Designing a nanobody against a barrier-to-autointegration factor-like protein

The target is a barrier-to-autointegration factor-like protein from Protostomia: MSTTSQKRRNFVSEPMGNKHVSTLPGIGEALGERLERRGYDKASKLLGEFLVHNKDKTLFTETLQKNCGANRKQASDCYDALKDWSDAFL

The starting nanobody, numbered sequentially along its chain, is: EVQLVESGGGLVQPGGSLTLSCAASGFPVSNSLIAWYRQAPGKKRELVAAIIRGDTRLYMDSVKGRFTISRDNAKNSVYLQMNSLRAEDTAVYYCARNNLYSRTKISWGQGTLVTVSS

Predicted structure:
């Protein structure tokens, strides 16, 4: 079981609240700082992007890669966590 | 107790306008994710527009430029202004709330019917 699985379980198991964007799987300190500078300081704002793209994985991950410098793995892990959270809480 | 009451639905011709209202009680609209969803007959319920804390507004692509979501904190209400209505906008519209700070599930209103027909 990877450490990413533990971070994903932690994120999906509770309300998103006012959590910082770096609590999302795939988003570490460095990427989190880049996202914060681009206006994505809270996990809920990335949830907003996920919903705007009608939950489309390709559109969401491309946006994160092109606009915020995430690699493919980081973007995919973030997407999967948002999808699981959405399935549980929305 | 959380309550959401939609109003403003009705019959309108293509190209027309309607304003939907969502009156909330039991929580402040300023601290929640408030969304309008719609469900056409035989279709899945879909998100139309949302307003998030800090006045971030989201719209599905097919309504961008035609629909506007807004919030009036003094009246504890959220509105959906619908312009340039099309037959494909015909649906029951639901106001919904998610408290991002607790485990409570999304709360729904009863819905208001919008029919766009000539």
């Amino acid at each position: 079981m990877s450490t990413t699985s533990q971070k994903r379980r932690n994120f999906v198991s509770e309300p998103m609240g006012n959590k910082h964007v770096s609590t999302l799987p795939g988003i570490g300190e460095a990427l989190g700082e880049r996202l914060e500078r681009r206006g994505y300081d809270k996990a809920s704002k990335l949830l907003g992007e996920f919903l705007v793209h009608n939950k489309d994985k390709t559109l969401f991950t491309e946006t994160l890669q092109k606009n915020c410098g995430a690699n493919r793995k980081q973007a995919s892990d973030c997407y999967d966590a948002l999808k699981d959270w959405s399935d549980a809480f929305l | 107790e959380v309550q959401l009451v939609e109003s403003g639905g009705g019959l309108v011709q293509p190209g027309g306008s309607l304003t939907l209202s969502c009156a909330a009680s039991g929580f402040p609209v300023s601290n929640s994710l408030i969304a309008w969803y719609r469900q056409a007959p035989g279709k899945k319920r879909e998100l139309v527009a949302a307003i998030i804390r800090g006045d971030t507004r989201l719209y599905m692509d097919s309504v961008k430029g035609r629909f506007t979501i807004s919030r009036d904190n003094a009246k504890n209400s959220v509105y959906l202004q619908m312009n340039s209505l099309r037959a494909e906008d015909t649906a029951v519209y639901y106001c919904a709330r998610n408290n991002l700070y607790s485990r409570t599930k999304i709360s729904w209103g009863q819905g208001t019917l919008v029919t766009v027909s000539s």

Every structure and outcome here comes from computation, and none has been measured in the laboratory.

Round 1 makes the substitution R103Y in the binder's CDR3, where Arg103 hydrogen-bonds to the backbone of target Ser13 and rests against target Pro15. Predicted affinity falls, so the starting design remains the parent, the best design so far. The variant cannot be placed reliably on the target, which leaves the cause uncertain.

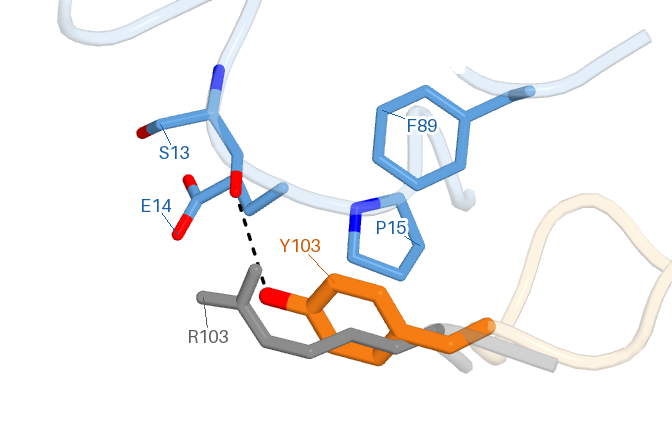
R103Y is shown with the old side chain in gray, the new one in orange, and target Ser13, Glu14, Pro15 and Phe89 in blue. Throughout, dashed lines are the polar contacts of just the one model drawn; a bond that most other predictions lack is treated as absent in the text.

Round 2 tries I52E in CDR2, where Ile52 only grazes target Ser44 and Gly48. The calculation disfavors it, and the parent stays. No dependable model of the complex emerges to show why glutamate fares worse in this background.

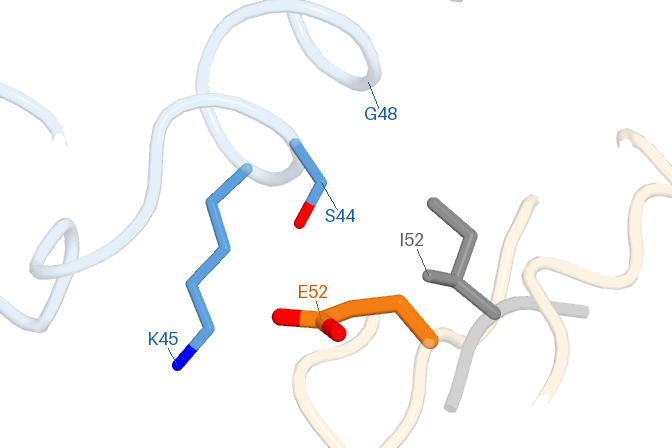
I52E is shown with target Ser44, Lys45 and Gly48.

Round 3 makes I106T, replacing a CDR3 isoleucine in faint contact with target Phe89 and Leu90. Predicted affinity rises sharply, and the variant becomes the parent. The smaller, more polar threonine touches the same residues just as lightly, so the contacts do not explain the gain.

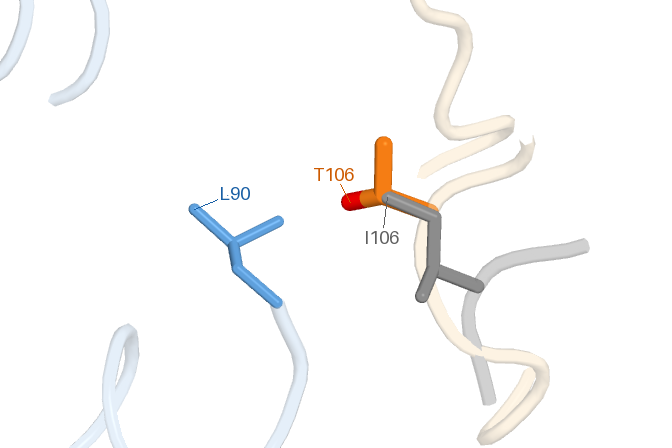
I106T is shown beside target Leu90.

Round 4 combines I52L/L100V/R103K. In this parent, Ile52 lies against target Ser44 and Lys45. Leu100, in CDR3, forms backbone-to-backbone hydrogen bonds with target Met16 and Gly17 and leans on target Trp85, while Arg103 bonds to the target's Ser13 backbone and meets its Phe89. The variant is expected to be a much weaker binder and is dropped. It has no trustworthy placement, and none of these seemingly conservative substitutions can be blamed individually.

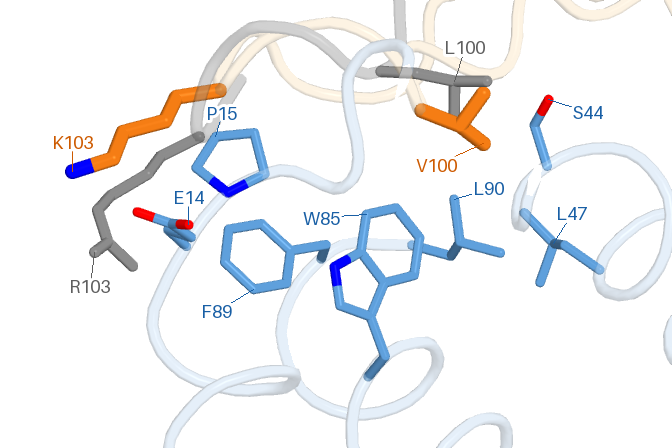
L100V and R103K are shown with target residues including Pro15, Trp85 and Phe89.

Round 5 introduces R53N/L100M/T104F. Arg53 in CDR2 brushes target Asn18, Thr104 in CDR3 brushes target Phe89, and Leu100 holds target Met16, Gly17 and Trp85. The set is predicted to be harmful and is not kept. Asn53 and Phe104 find no stable contact. Met100 keeps the bond to target Gly17, but merely packs against Met16 and leaves Trp85. Binder Ile52 and Thr56 also lose their packing on target Ser44 and Lys45, respectively. Loosening in both loops may explain the decline.

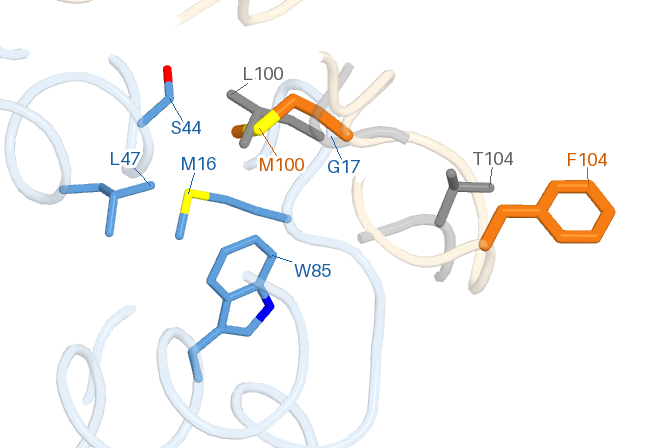
L100M and T104F are shown with target residues including Met16, Gly17 and Trp85.

Round 6 tests I52E/L58H/N98L. In CDR2, Ile52 contacts target Ser44 and Lys45, and Leu58 covers target Gly48. In CDR3, Asn98 bonds to the target's Phe89 backbone and touches its Leu90. The calculation favors the combination, which becomes the parent. Glu52 keeps the old packing and adds a hydrogen bond to target Ser44, His58 spans target Lys45 and Gly48, and Leu98 retains only the Leu90 contact. Binder Tyr101 gains a hydrogen bond to target Asn18. Since I52E alone was disfavored, its effect may depend on its surroundings, or its companions may outweigh it.

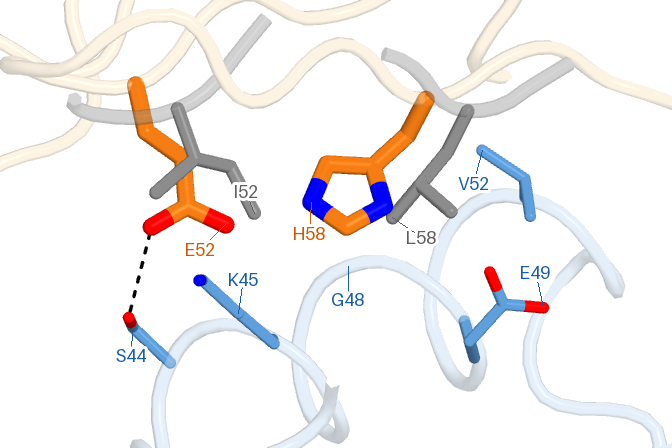
L58H and I52E are shown with target residues including Ser44, Lys45 and Gly48.

Round 7 makes G54D/S102T/R103Y. Gly54 in CDR2 has no regular partner, Ser102 in CDR3 skims target Pro15 and Phe89, and Arg103 engages target Ser13 and Phe89. The variant is expected to be a stronger binder and is carried forward. Asp54 forms a salt bridge with target Lys45, which also gains a salt bridge from binder Glu52 and a hydrogen bond from binder Thr56. Thr102 stays in light contact, while Tyr103 lies against target Pro15 and Phe89. Negative charge around the lysine plausibly helps, though no substitution is isolated here.

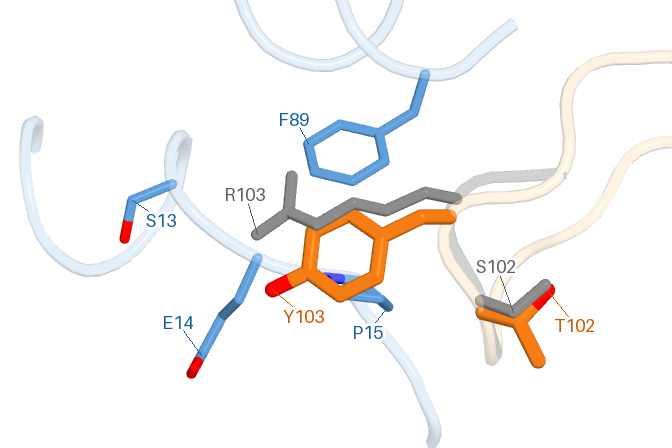
R103Y and S102T are shown with target Ser13, Glu14, Pro15 and Phe89.

Round 8 tries L100F, at the leucine that pairs with the backbone of target Met16 and Gly17 and rests on target Trp85. Predicted affinity falls steeply, so leucine stays. Phe100 keeps the backbone bonds and contacts target Ser44, Leu47, Trp85 and Leu90, but binder Glu52 loses its packing on target Ser44 and Lys45. The bulky ring may win its contacts by displacing CDR2.

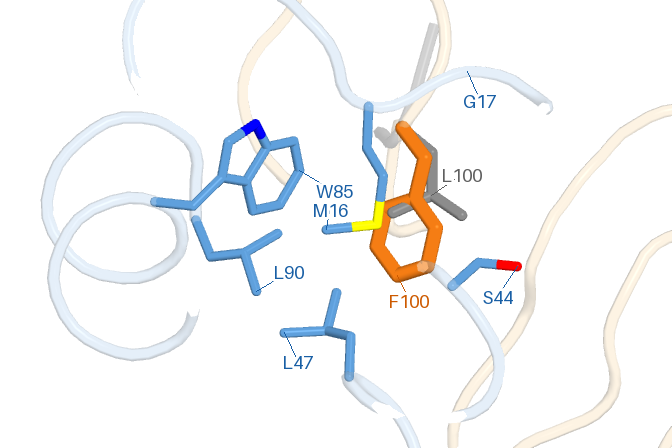
L100F is shown among target Met16, Gly17, Ser44, Leu47, Trp85 and Leu90.

Round 9 makes P28A in CDR1, where Pro28 has no lasting contact with the target. The substitution is predicted to be harmless but no help, and the parent is retained. Ala28 also makes no steady contact, which probably explains the result, although binder Thr56 loses its hydrogen bond to target Lys45.

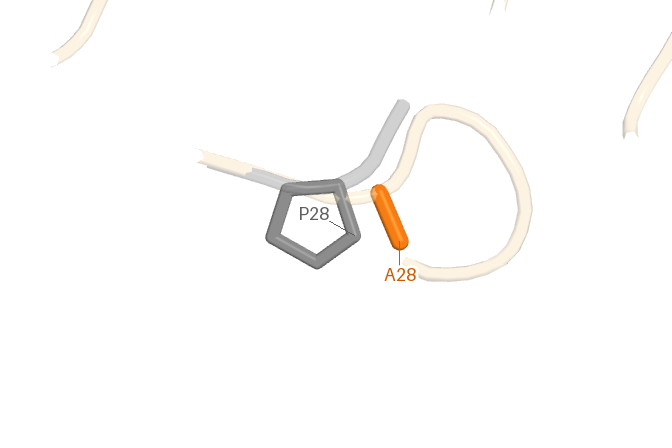
P28A is shown with no target residue close enough to draw.

Round 10 tests Y103Q, removing the ring that covers target Pro15 and Phe89. Predicted affinity is essentially unchanged, and Tyr103 stays. Gln103 holds on to Phe89 alone, suggesting that packing on Pro15 is dispensable in this parent.

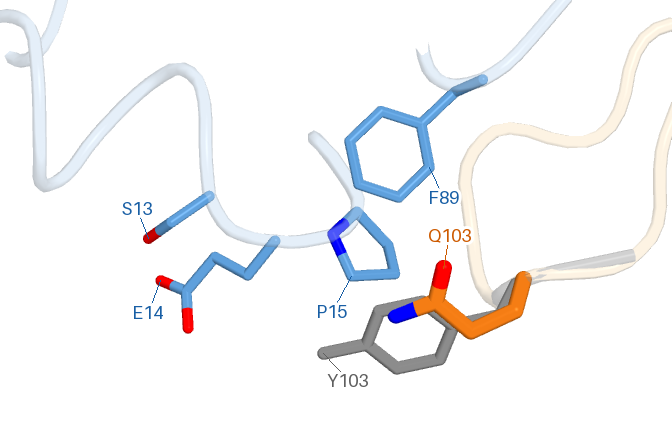
Y103Q is shown with target Ser13, Glu14, Pro15 and Phe89.

Round 11 combines H58A/Y103R/T106I. His58 sits on target Lys45 and Gly48, Tyr103 sits on target Pro15 and Phe89, and Thr106 grazes target Phe89 and Leu90. The calculation strongly disfavors the set, and it is discarded. Ala58 only brushes target Val52, Arg103 bonds to the target's Ser13 backbone and meets its Phe89, and Ile106 packs against target Leu90. Binder Glu52 loses its salt bridge. Undoing round 3 and trimming His58 could both contribute.

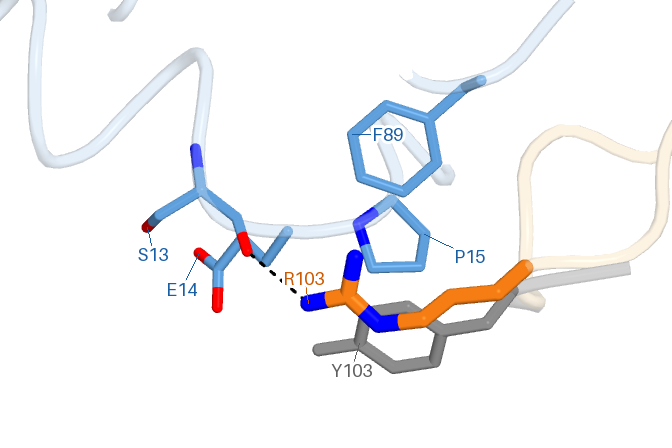
Y103R is shown with target Ser13, Glu14, Pro15 and Phe89.

Round 12 alters CDR2 with E52Q/H58K/Y59V. Glu52 bonds to target Ser44 and Lys45, His58 covers target Lys45 and Gly48, and Tyr59 just reaches target Val52. A weaker binder is expected, so the parent stands. Gln52 keeps only a hydrogen bond to the target's Ser44 backbone. Lys58 shifts to target Glu49 and Val52, forming a salt bridge with the former, and Val59 still skims Val52. Framework Leu47 gains a backbone hydrogen bond to target Asn54, while binder Thr56 loses its bond to target Lys45. The new contacts apparently cannot repay the lost grip on that lysine.

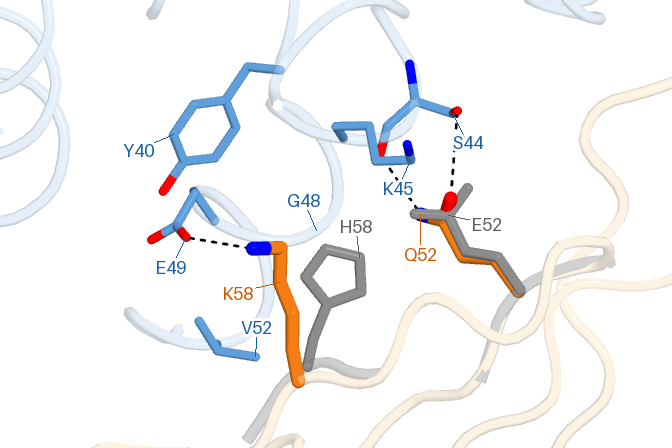
H58K and E52Q are shown with target residues including Ser44, Lys45, Glu49 and Val52.

Round 13 makes R53S, at an arginine in marginal contact with target Asn18. The calculation is indifferent, and the substitution is not adopted. Ser53 has no consistent partner, so the arginine's contact probably contributes little.

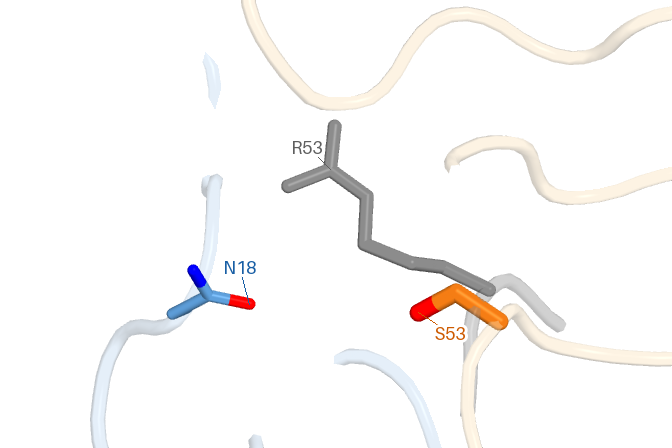
R53S is shown near target Asn18.

Round 14 tries H58N, replacing the ring that lies across target Lys45 and Gly48. This is predicted to be very harmful, and histidine remains. Asn58 scarcely reaches target Gly48 and Val52, and binder Glu52 loses its packing on Lys45. Because glycine has no side chain, the binder likely needs enough bulk here to meet the target helix.

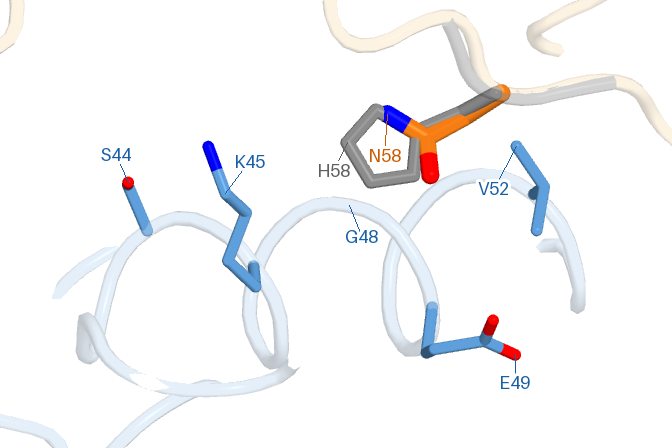
H58N is shown with target Ser44, Lys45, Gly48, Glu49 and Val52.

Round 15 tests N99M in CDR3, where Asn99 lightly touches target Trp85 and Leu90. Predicted affinity falls a long way, and the parent is kept. Met99 makes the same slight contacts, so they offer no explanation.

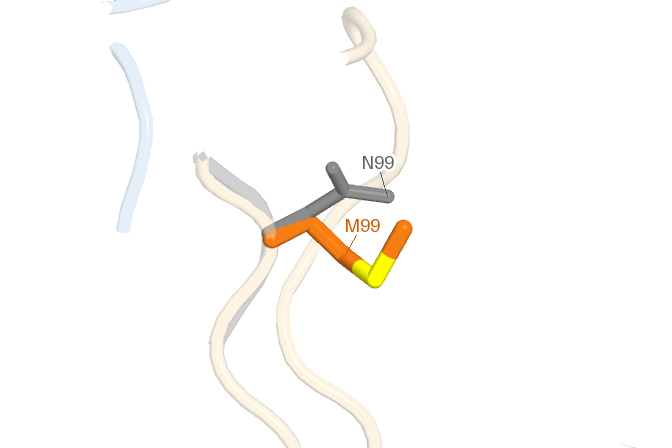
N99M is shown with no target residue near enough to draw.

Round 16 makes L33F in CDR1, where Leu33 has no persistent target contact. The substitution is predicted to be helpful, and the variant becomes the parent. Phe33 only grazes target Ser44 and Gly48, but binder Leu100 now packs against target Ser44 and Leu47. The ring may act indirectly, by seating that leucine more snugly.

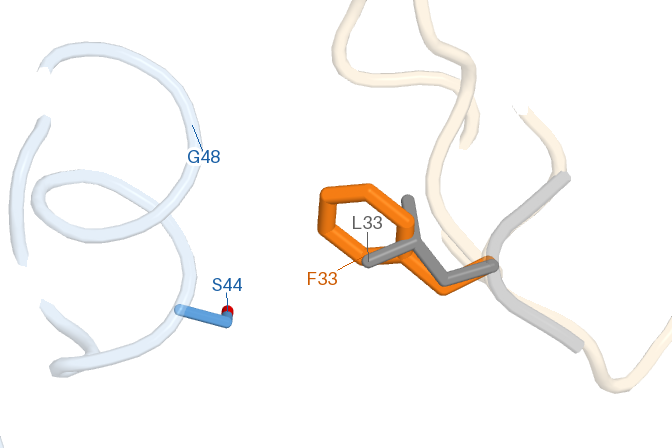
L33F is shown with target Ser44 and Gly48.

Round 17 tries E52Q alone. Glu52 packs against target Ser44 and Lys45, with a hydrogen bond to the first and a salt bridge to the second. Predicted affinity holds about level, and glutamate stays. Gln52 lacks the salt bridge but keeps the other contacts and adds a bond to the Ser44 backbone. Binder His58 gains a hydrogen bond to target Glu49 and packing on target Val52, while binder Tyr101 loses its bond to target Asn18. The charge at position 52 thus appears replaceable.

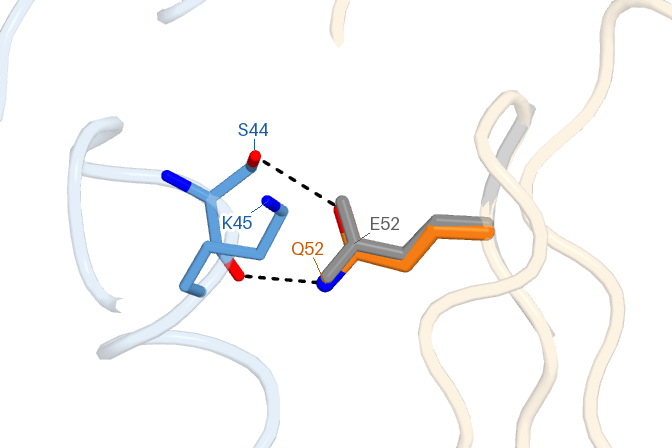
E52Q is shown with target Ser44 and Lys45.

Round 18 makes K105P in CDR3, where Lys105 rests against target Phe89. The variant is expected to be a far weaker binder and is set aside. It cannot be positioned with confidence. Proline restricts the backbone and lacks an amide hydrogen, so it may distort the loop.

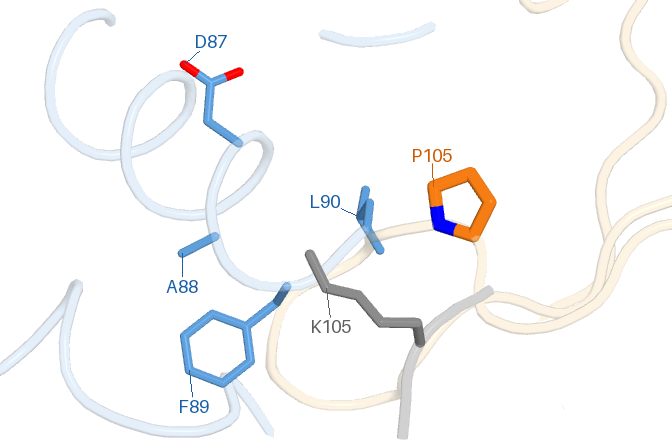
K105P is shown laid onto the parent's pose, with target Asp87, Ala88, Phe89 and Leu90.

The best design is the one from round 16, carrying L33F/I52E/G54D/L58H/N98L/S102T/R103Y/I106T. Its interface is modelled with confidence, and its predicted affinity is far above that of the start.

Its sequence is: EVQLVESGGGLVQPGGSLTLSCAASGFPVSNSFIAWYRQAPGKKRELVAAIERDDTRHYMDSVKGRFTISRDNAKNSVYLQMNSLRAEDTAVYYCARLNLYTYTKTSWGQGTLVTVSS

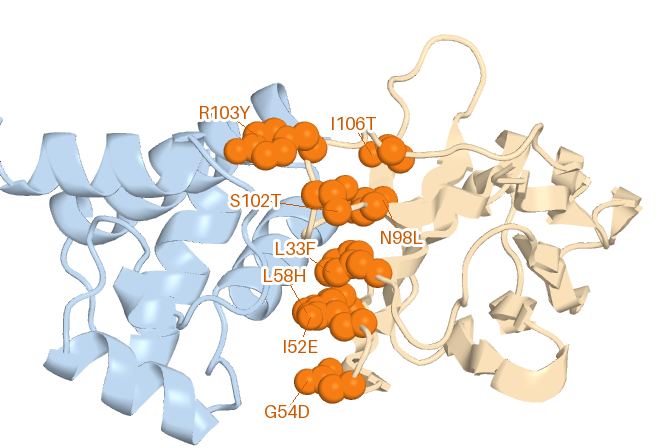
The whole final complex is shown with the target in pale blue, the binder in pale orange, and side chains that differ from the start as orange spheres.

The predictions favor a binder whose CDR2 grips the target helix at Ser44, Lys45 and Gly48. In the best design, Glu52, Asp54 and Thr56 surround the target lysine, with glutamine serving about equally at position 52. Position 58 appears to need enough bulk to cover the helix, as histidine does and asparagine does not.

In CDR3, the predictions favor leucine at position 100, bonded to the backbone of target Met16 and Gly17 and fitted against target Ser44, Leu47 and Trp85, perhaps with support from binder Phe33. Next to it, Tyr101 meets target Gly17 and Asn18. Binder Leu98, Tyr103 and Lys105 cover the target's hydrophobic Phe89 and Leu90, and position 103 also accepts glutamine. Threonine at 106 and asparagine at 99 are strongly preferred to the hydrophobic alternatives tried, despite their slight contacts, whereas positions 28 and 53 tolerate smaller residues. The calculations argue against phenylalanine at 100, proline at 105, and substitutions that gain new contacts at the expense of packing around target Lys45.